# Substitutions in a minibinder against a nitrite reductase small subunit

The target was the assimilatory nitrite reductase [NAD(P)H] small subunit from Pseudomonadota.

Target sequence: MNAPFKSLVDVGHVTDVPARGARVVKLAETEIGVFRTMDDRIFAIDNRCPHRGGPLSEGIVHGHFVTCPLHNWVISLETGLAQGADEGCVRTVPVTVDEAGRLLLDLSALLARRAA

Starting binder sequence: GFSKKDVKRLVEKSMAAADVDDPEFKRLLDILLKNYDISDPRFQRNMRHLQRIYNAPADSEKKRRRKRRNLRRYLRAFKAYVRDLVKELQ

Backbone model:
Amino acid sequence: MNAPFKSLVDVGHVTDVPARGARVVKLAETEIGVFRTMDDRIFAIDNRCPHRGGPLSEGIVHGHFVTCPLHNWVISLETGLAQGADEGCVRTVPVTVDEAGRLLLDLSALLARRAA
Amino acid sequence: GFSKKDVKRLVEKSMAAADVDDPEFKRLLDILLKNYDISDPRFQRNMRHLQRIYNAPADSEKKRRRKRRNLRRYLRAFKAYVRDLVKELQ
């Protein structure tokens, strides 16, 4: 039986993500940071800062941004773009929360690229 | 870990080193320290990051300018974090 390749992948419960914080989802070749903002929005982005690879999950979450703990780059959780004069971005990963509180990541793009 | 006195001292020293005078931040910090369990590992981690920036070497004018810039950027983010925590307490 084949699971749908483009189906959403359940990576845990929304309560596993601390308010104004993050949880790391480790994949074979990458880390995805799943962030929960003060207004209970959920965002998923590549967890490595575009500057020098700092772990964004260890940074300060404020508004819909995270500030990297290494060199204080501010990254938009919505767009993955570095803010202000800093130039760079991280990939965003589509994420939803179902009615049971499960975190559903759309890993289709990442998995398709690896398979190709 | 950082005690309440350690937190207040480091934030005040960091503001002074960054040439920042922010009474709202001082007020928010006082509220936080009275009401929040600062043993929270994320809070402690955020204080360790501030300490690292504060302790960065500044033995040249270029390094001193970089340190001040880094302190200002981090203090802005940390203030927003403190404001969010205080809002949760209210």

Every structure and binding outcome here came from computation, not from experiment.

## Arginine in place of His49, asparagine in place of Asp84

The first candidate changed two binder residues: His49 on helix 3, which lay against the target's Pro69, and Asp84 on helix 4, which touched the target's Arg20 and Met38. Computed binding went down sharply, so the starting sequence remained the working design. No reliable complex was predicted, and the effects of lengthening one side chain and neutralizing the other could not be separated.

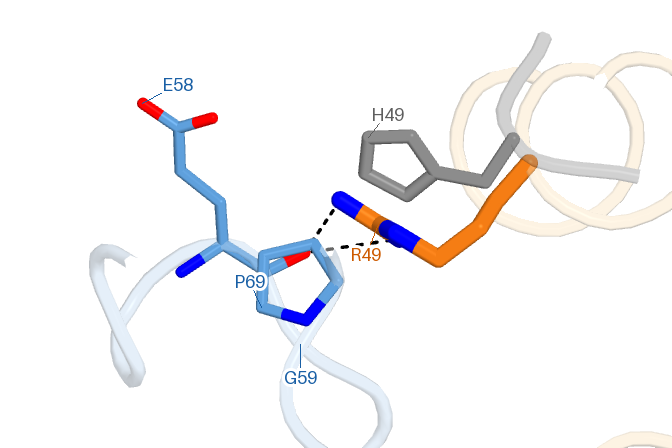
Arginine (orange) in place of the binder's His49 (gray), with target Glu58, Gly59 and Pro69 in blue. The close-ups each come from a single predicted structure, whose polar contacts are dashed; only those that persist from model to model count as bonds in the text.

## Serine in place of Phe78

Phe78, on binder helix 4, rested its ring on the target's Ile60. Small, polar serine was predicted to be harmless but was not kept. It only grazed Ile60, while other contacts shifted: binder His49 gained a hydrogen bond to target Glu58, and binder Arg45 lost one. The ring appeared dispensable.

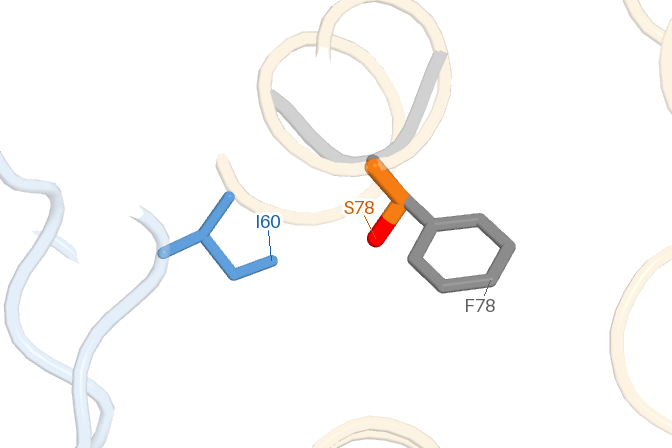
Serine in place of Phe78, beside target Ile60.

## Glutamate in place of Arg45, asparagine in place of Asp84

Arg45, on binder helix 3, touched target Glu58 and hydrogen-bonded to its backbone, while Asp84 met target Arg20 and Met38. The candidate scored far below the working design and gave no dependable binding mode. Glutamate may have repelled Glu58, but Asn84, shared with the first candidate, was also suspect.

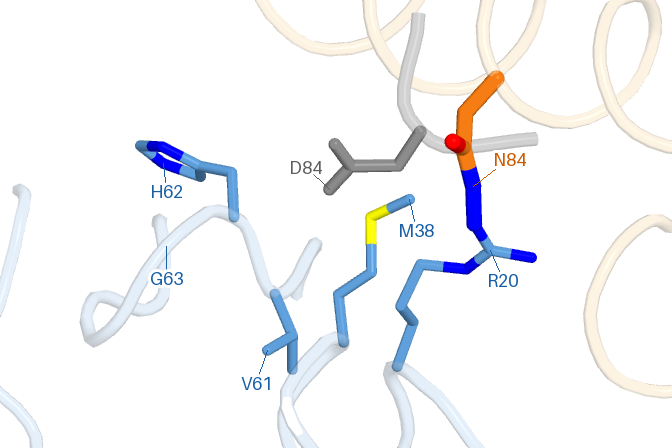
Asparagine in place of Asp84, with target Arg20, Met38 and Gly63.

## Tyrosine in place of Glu88

Near the end of helix 4, the binder's Glu88 formed a salt bridge with target Arg20. With tyrosine there, computed binding held steady, and the working design stayed. The ring brushed target Arg20 and Met38, and binder Asp84 gained a hydrogen bond to the backbone of target Gly63. The salt bridge seemed to contribute little.

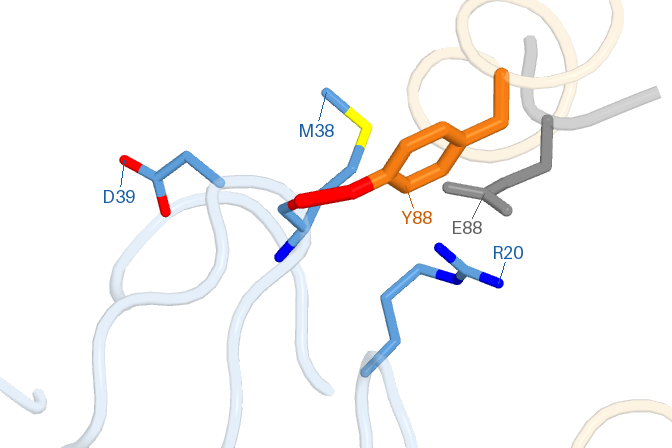
Tyrosine in place of Glu88, near target Arg20, Met38 and Asp39.

## Valine in place of Ile53, arginine in place of Lys87

Ile53 on binder helix 3 scarcely reached target Asn72, and Lys87 on helix 4 leaned on target Met38. This pair scored about level with the working design and was set aside. Both new residues reproduced the old contacts, as might be expected of such conservative substitutions.

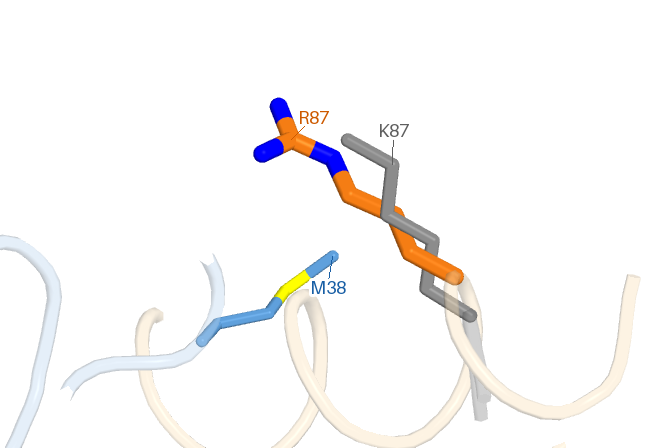
Arginine in place of Lys87, beside target Met38.

## Lysine in place of Arg73

Arg73, on binder helix 4, lay against target Asn72, hydrogen-bonded to its backbone and made a salt bridge with target Asp86. Lysine left computed binding essentially unchanged and was not adopted. It preserved these interactions, suggesting that either long, positive side chain could serve.

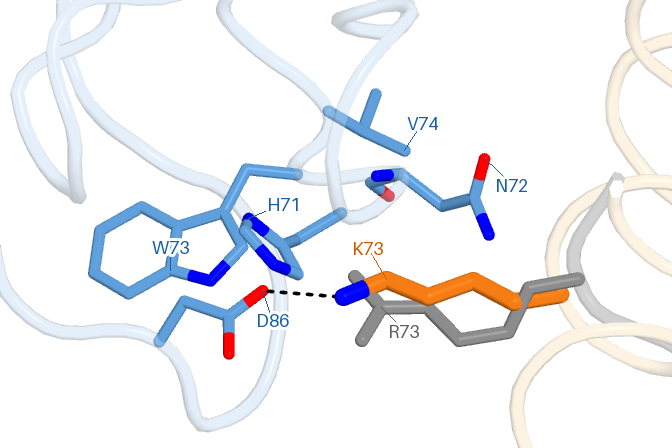
Lysine in place of Arg73, with target Asn72 and Asp86.

## Alanine in place of Lys87

This substitution removed most of the binder side chain that leaned on target Met38. It was predicted to be harmless, though the working design kept lysine. Alanine hardly reached Met38, so that contact was probably worth little.

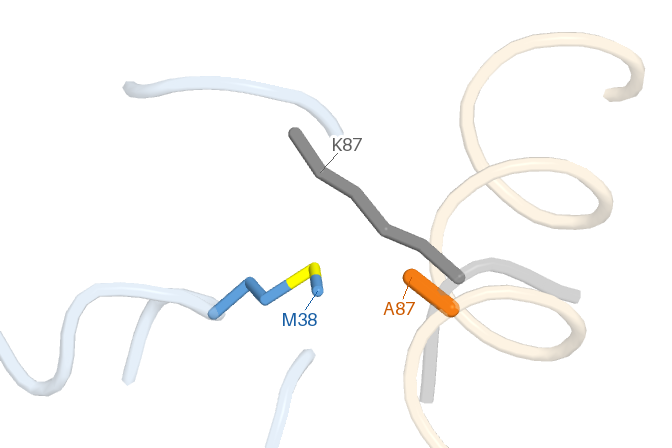
Alanine in place of Lys87, near target Met38.

## Threonine in place of Lys87

Short, branched threonine next replaced the same lysine beside target Met38. The candidate scored on a par with the working design and was not carried forward. Threonine still met Met38, although binder Arg52 lost its hydrogen bond to the backbone of target Pro69. Position 87 appeared indifferent to size and charge.

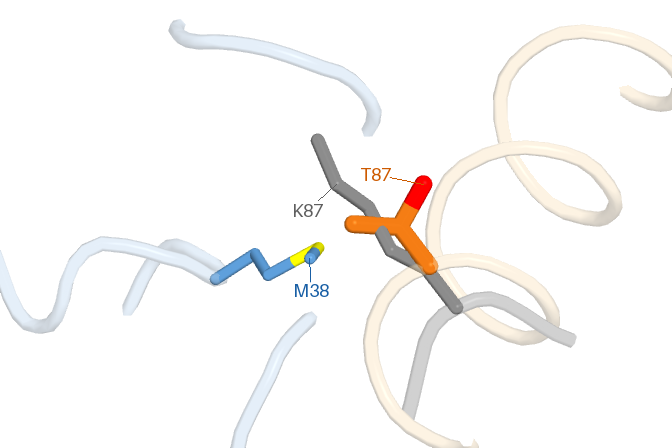
Threonine in place of Lys87, next to target Met38.

## Asparagine in place of Ala77

The methyl group of Ala77, in the middle of binder helix 4, sat against target His62 and Thr67. With asparagine there, the binder was predicted to bind much more weakly, and it could not be placed on the target with confidence. The helix probably lay too close to these strand residues to admit a larger, polar group.

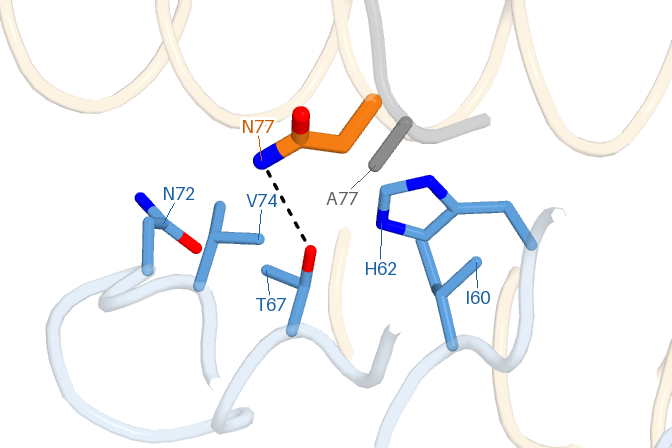
Asparagine in place of Ala77, with target Ile60, His62 and Thr67.

## Isoleucine in place of Leu85

Leu85, on binder helix 4, touched target Arg20. Computed binding went up with isoleucine, and this candidate became the working design. Ile85 kept that contact, binder Tyr81 also reached Arg20, and binder Asp84 hydrogen-bonded to the backbone of target Gly63. Branching nearer the backbone may have settled the helix better, although each added contact had appeared earlier without benefit.

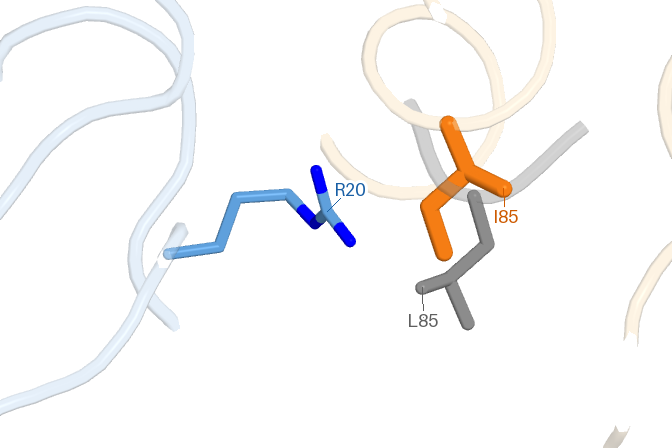
Isoleucine in place of Leu85, beside target Arg20.

## Alanine in place of Asp84

The binder's Asp84 now touched target Met38 and bonded to the backbone of target Gly63. Alanine was predicted to be very harmful, leaving no trustworthy complex. This candidate isolated position 84 and suggested that its short, acidic side chain mattered. Losing that side chain might also have explained both earlier pairs containing Asn84.

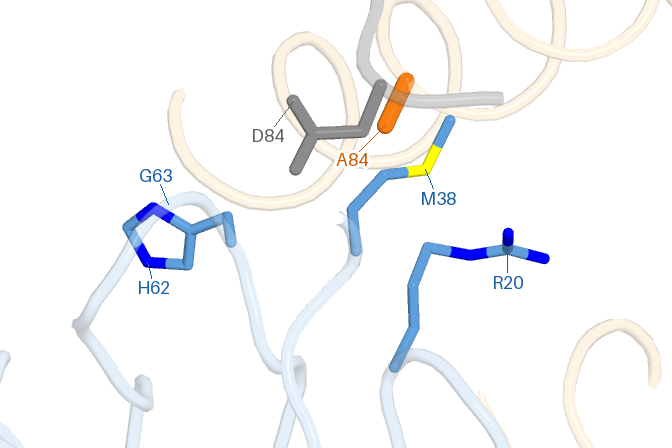
Alanine in place of Asp84, with target Arg20, Met38 and Gly63.

## Histidine in place of Asp84, leucine in place of Glu88

Two acidic binder residues changed together: Asp84, beside target Met38 and Gly63, and Glu88, paired with target Arg20. Computed binding went down steeply, and no convincing bound structure emerged. Removing Asp84 was a plausible cause, although a contribution from leucine could not be excluded.

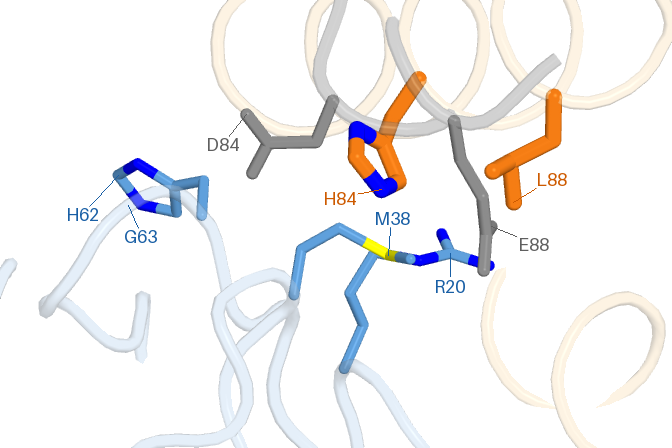
Histidine in place of Asp84 and leucine in place of Glu88, near target Arg20, Met38 and Gly63.

## Glutamine in place of Ile53

The binder's hydrophobic Ile53 made only glancing contact with Asn72, in a target loop. The glutamine candidate was predicted to bind much more tightly and became the working design. Gln53 hydrogen-bonded to Asn72, while binder His49 lost a bond to the backbone of target Pro69. The amide probably supplied the reach and polar partner that neither isoleucine nor valine could offer.

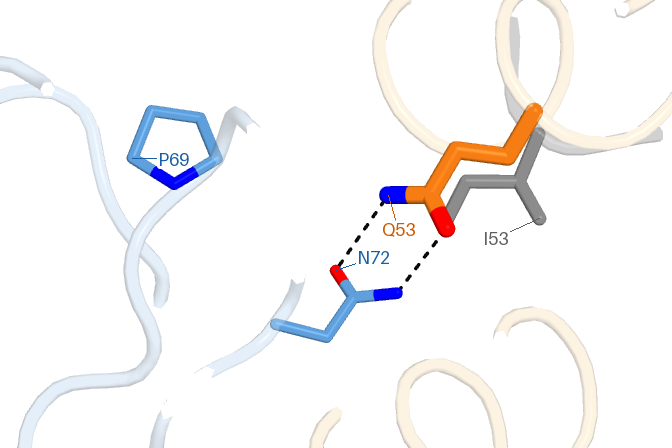
Glutamine in place of Ile53, with target Pro69 and Asn72.

## Alanine in place of Glu88

The binder's Glu88 still formed its salt bridge with target Arg20. Alanine scored about the same as the working design and was not retained. It made only faint contact with Arg20, and binder Tyr36 lost its hydrogen bond to that residue. As with tyrosine at position 88, the charge pair looked optional.

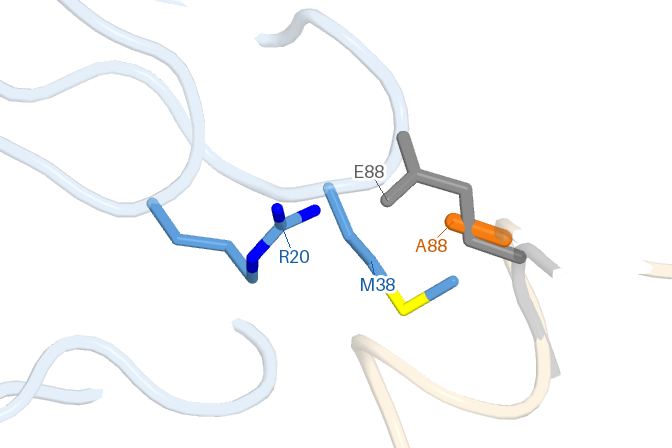
Alanine in place of Glu88, near target Arg20 and Met38.

## Methionine in place of Tyr74

Tyr74, on binder helix 4, lay across target Ile60 and Asn72. Methionine was predicted to be helpful and entered the working design. It kept only the Ile60 contact, while binder Ala77 drew away from target His62 and binder Phe78 from Ile60. These losses did not explain the gain, though a flexible chain may have fitted more easily than a rigid ring.

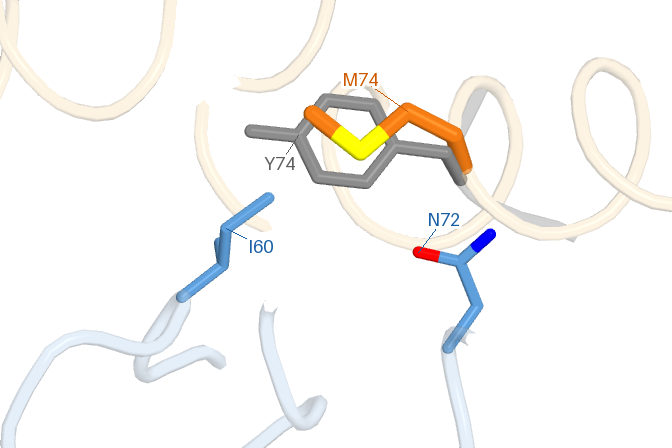
Methionine in place of Tyr74, with target Ile60 and Asn72.

## Valine in place of Arg42, glutamine in place of Asn70

Arg42 on binder helix 3 touched target Pro18 and hydrogen-bonded to the backbone of target Ala19. Asn70 on helix 4 bonded through its own backbone to target Asn72. The candidate scored above the working design and replaced it.

Val42 kept only the Pro18 contact. Gln70 retained the backbone bond, added a side-chain bond to Asn72 and reached target His71, while binder Phe78 returned to target Ile60. The longer amide may have helped, as may removing a positive charge near target Arg20, but neither substitution was tested alone.

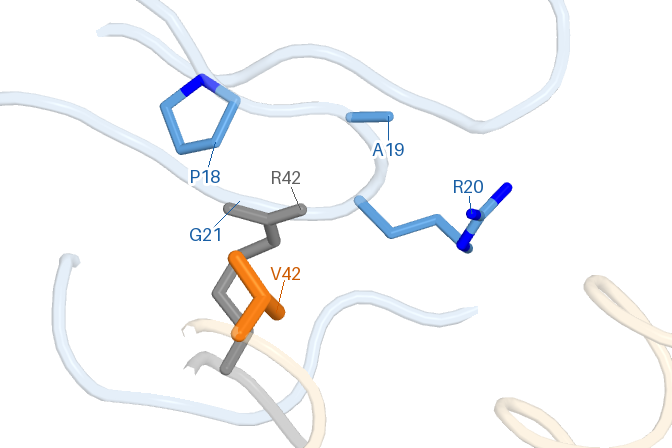
Valine in place of Arg42, with target Pro18, Ala19 and Arg20.

## Glutamate in place of Ala77, glutamine in place of Asp84

The binder's Ala77 now rested on target Thr67, and Asp84 still met target Met38 and Gly63. This candidate was predicted to bind far more weakly. Yet Gln84 kept the aspartate's contacts, and Glu77 hydrogen-bonded to target His62 while touching target Thr67 and Val74. The contacts did not account for the drop. Crowding at 77 or lost charge at 84 would each have fitted the earlier results.

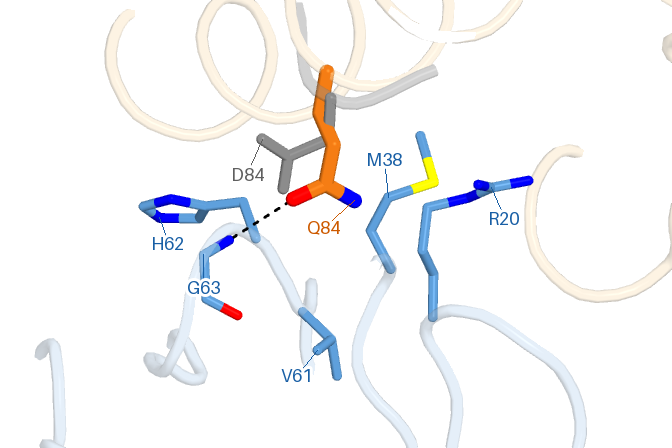
Glutamine in place of Asp84, with target Met38, His62 and Gly63.

## Arginine in place of Met74

The binder's Met74 lay against target Ile60. Computed binding hardly moved with arginine, so methionine stayed. Arg74 maintained the Ile60 contact and added a hydrogen bond to target Asn72, while bonds from helix 3 rearranged. Its flexible hydrocarbon stem probably stood in for methionine.

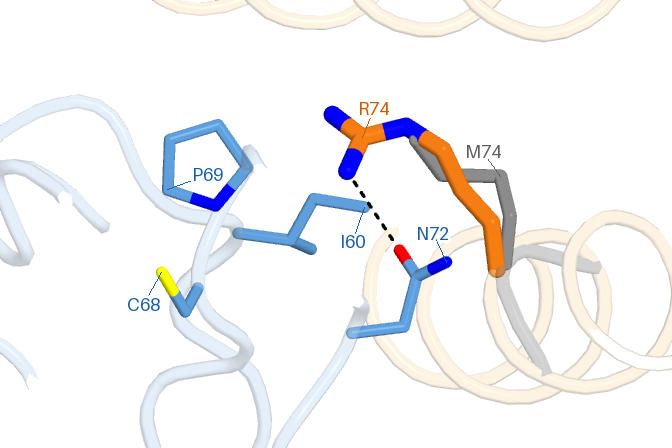
Arginine in place of Met74, near target Ile60 and Asn72.

## Asparagine in place of His49, aspartate in place of Glu88

The binder's His49 touched target Pro69 and bonded to the backbone of target Glu58, while Glu88 paired with target Arg20. Together the substitutions were predicted to be harmless, but they were not kept. Asn49 held the hydrogen bond without the Pro69 contact, and Asp88 preserved the salt bridge. Binder Arg52 lost its bond to Pro69, apparently at little cost.

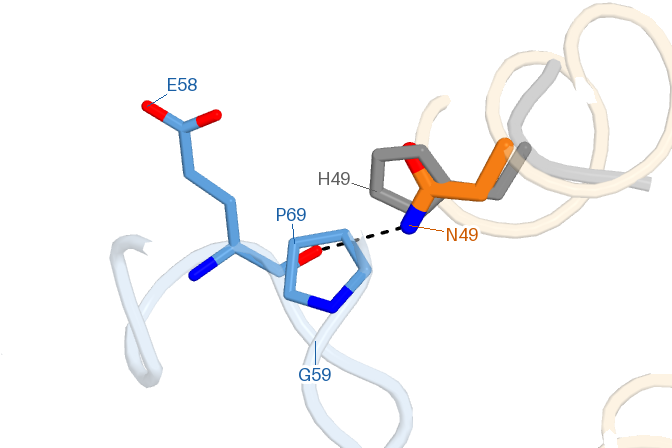
Asparagine in place of His49, with target Glu58, Gly59 and Pro69.

## The resulting design

The best design overall carried valine in place of Arg42, glutamine in place of Ile53, glutamine in place of Asn70, methionine in place of Tyr74 and isoleucine in place of Leu85. It scored far above the starting binder, and its interface was predicted with confidence.

Final binder sequence: GFSKKDVKRLVEKSMAAADVDDPEFKRLLDILLKNYDISDPVFQRNMRHLQRQYNAPADSEKKRRRKRRQLRRMLRAFKAYVRDIVKELQ

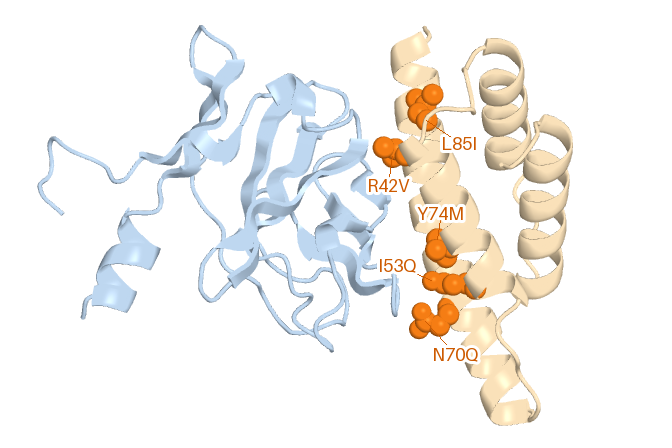
The whole final complex, with the target pale blue, the binder pale orange and the side chains that differ from the start as orange spheres.

## What this target wanted from a binder

The predictions favored an interface carried by binder helices 3 and 4, with polar partners for the target's Pro69 to Asn72 loop. Glutamine at binder position 53 gave the clearest gain, and Gln70 was favored in combination with Val42. Either arginine or lysine at 73 paired with target Asp86.

Over target Ile60, the predictions preferred a long, flexible side chain at binder position 74 to tyrosine. Beside target Arg20, they preferred isoleucine to leucine at 85. Binder positions 78, 87 and 88 tolerated quite different side chains, even though the original residues all touched the target.

The least forgiving binder positions were 77, where the predictions favored small alanine, and 84, where they favored short, acidic aspartate. Enlarging Ala77 and replacing Asp84 were the changes to avoid: every candidate that did either lost much of its computed binding, even when the model showed added contacts.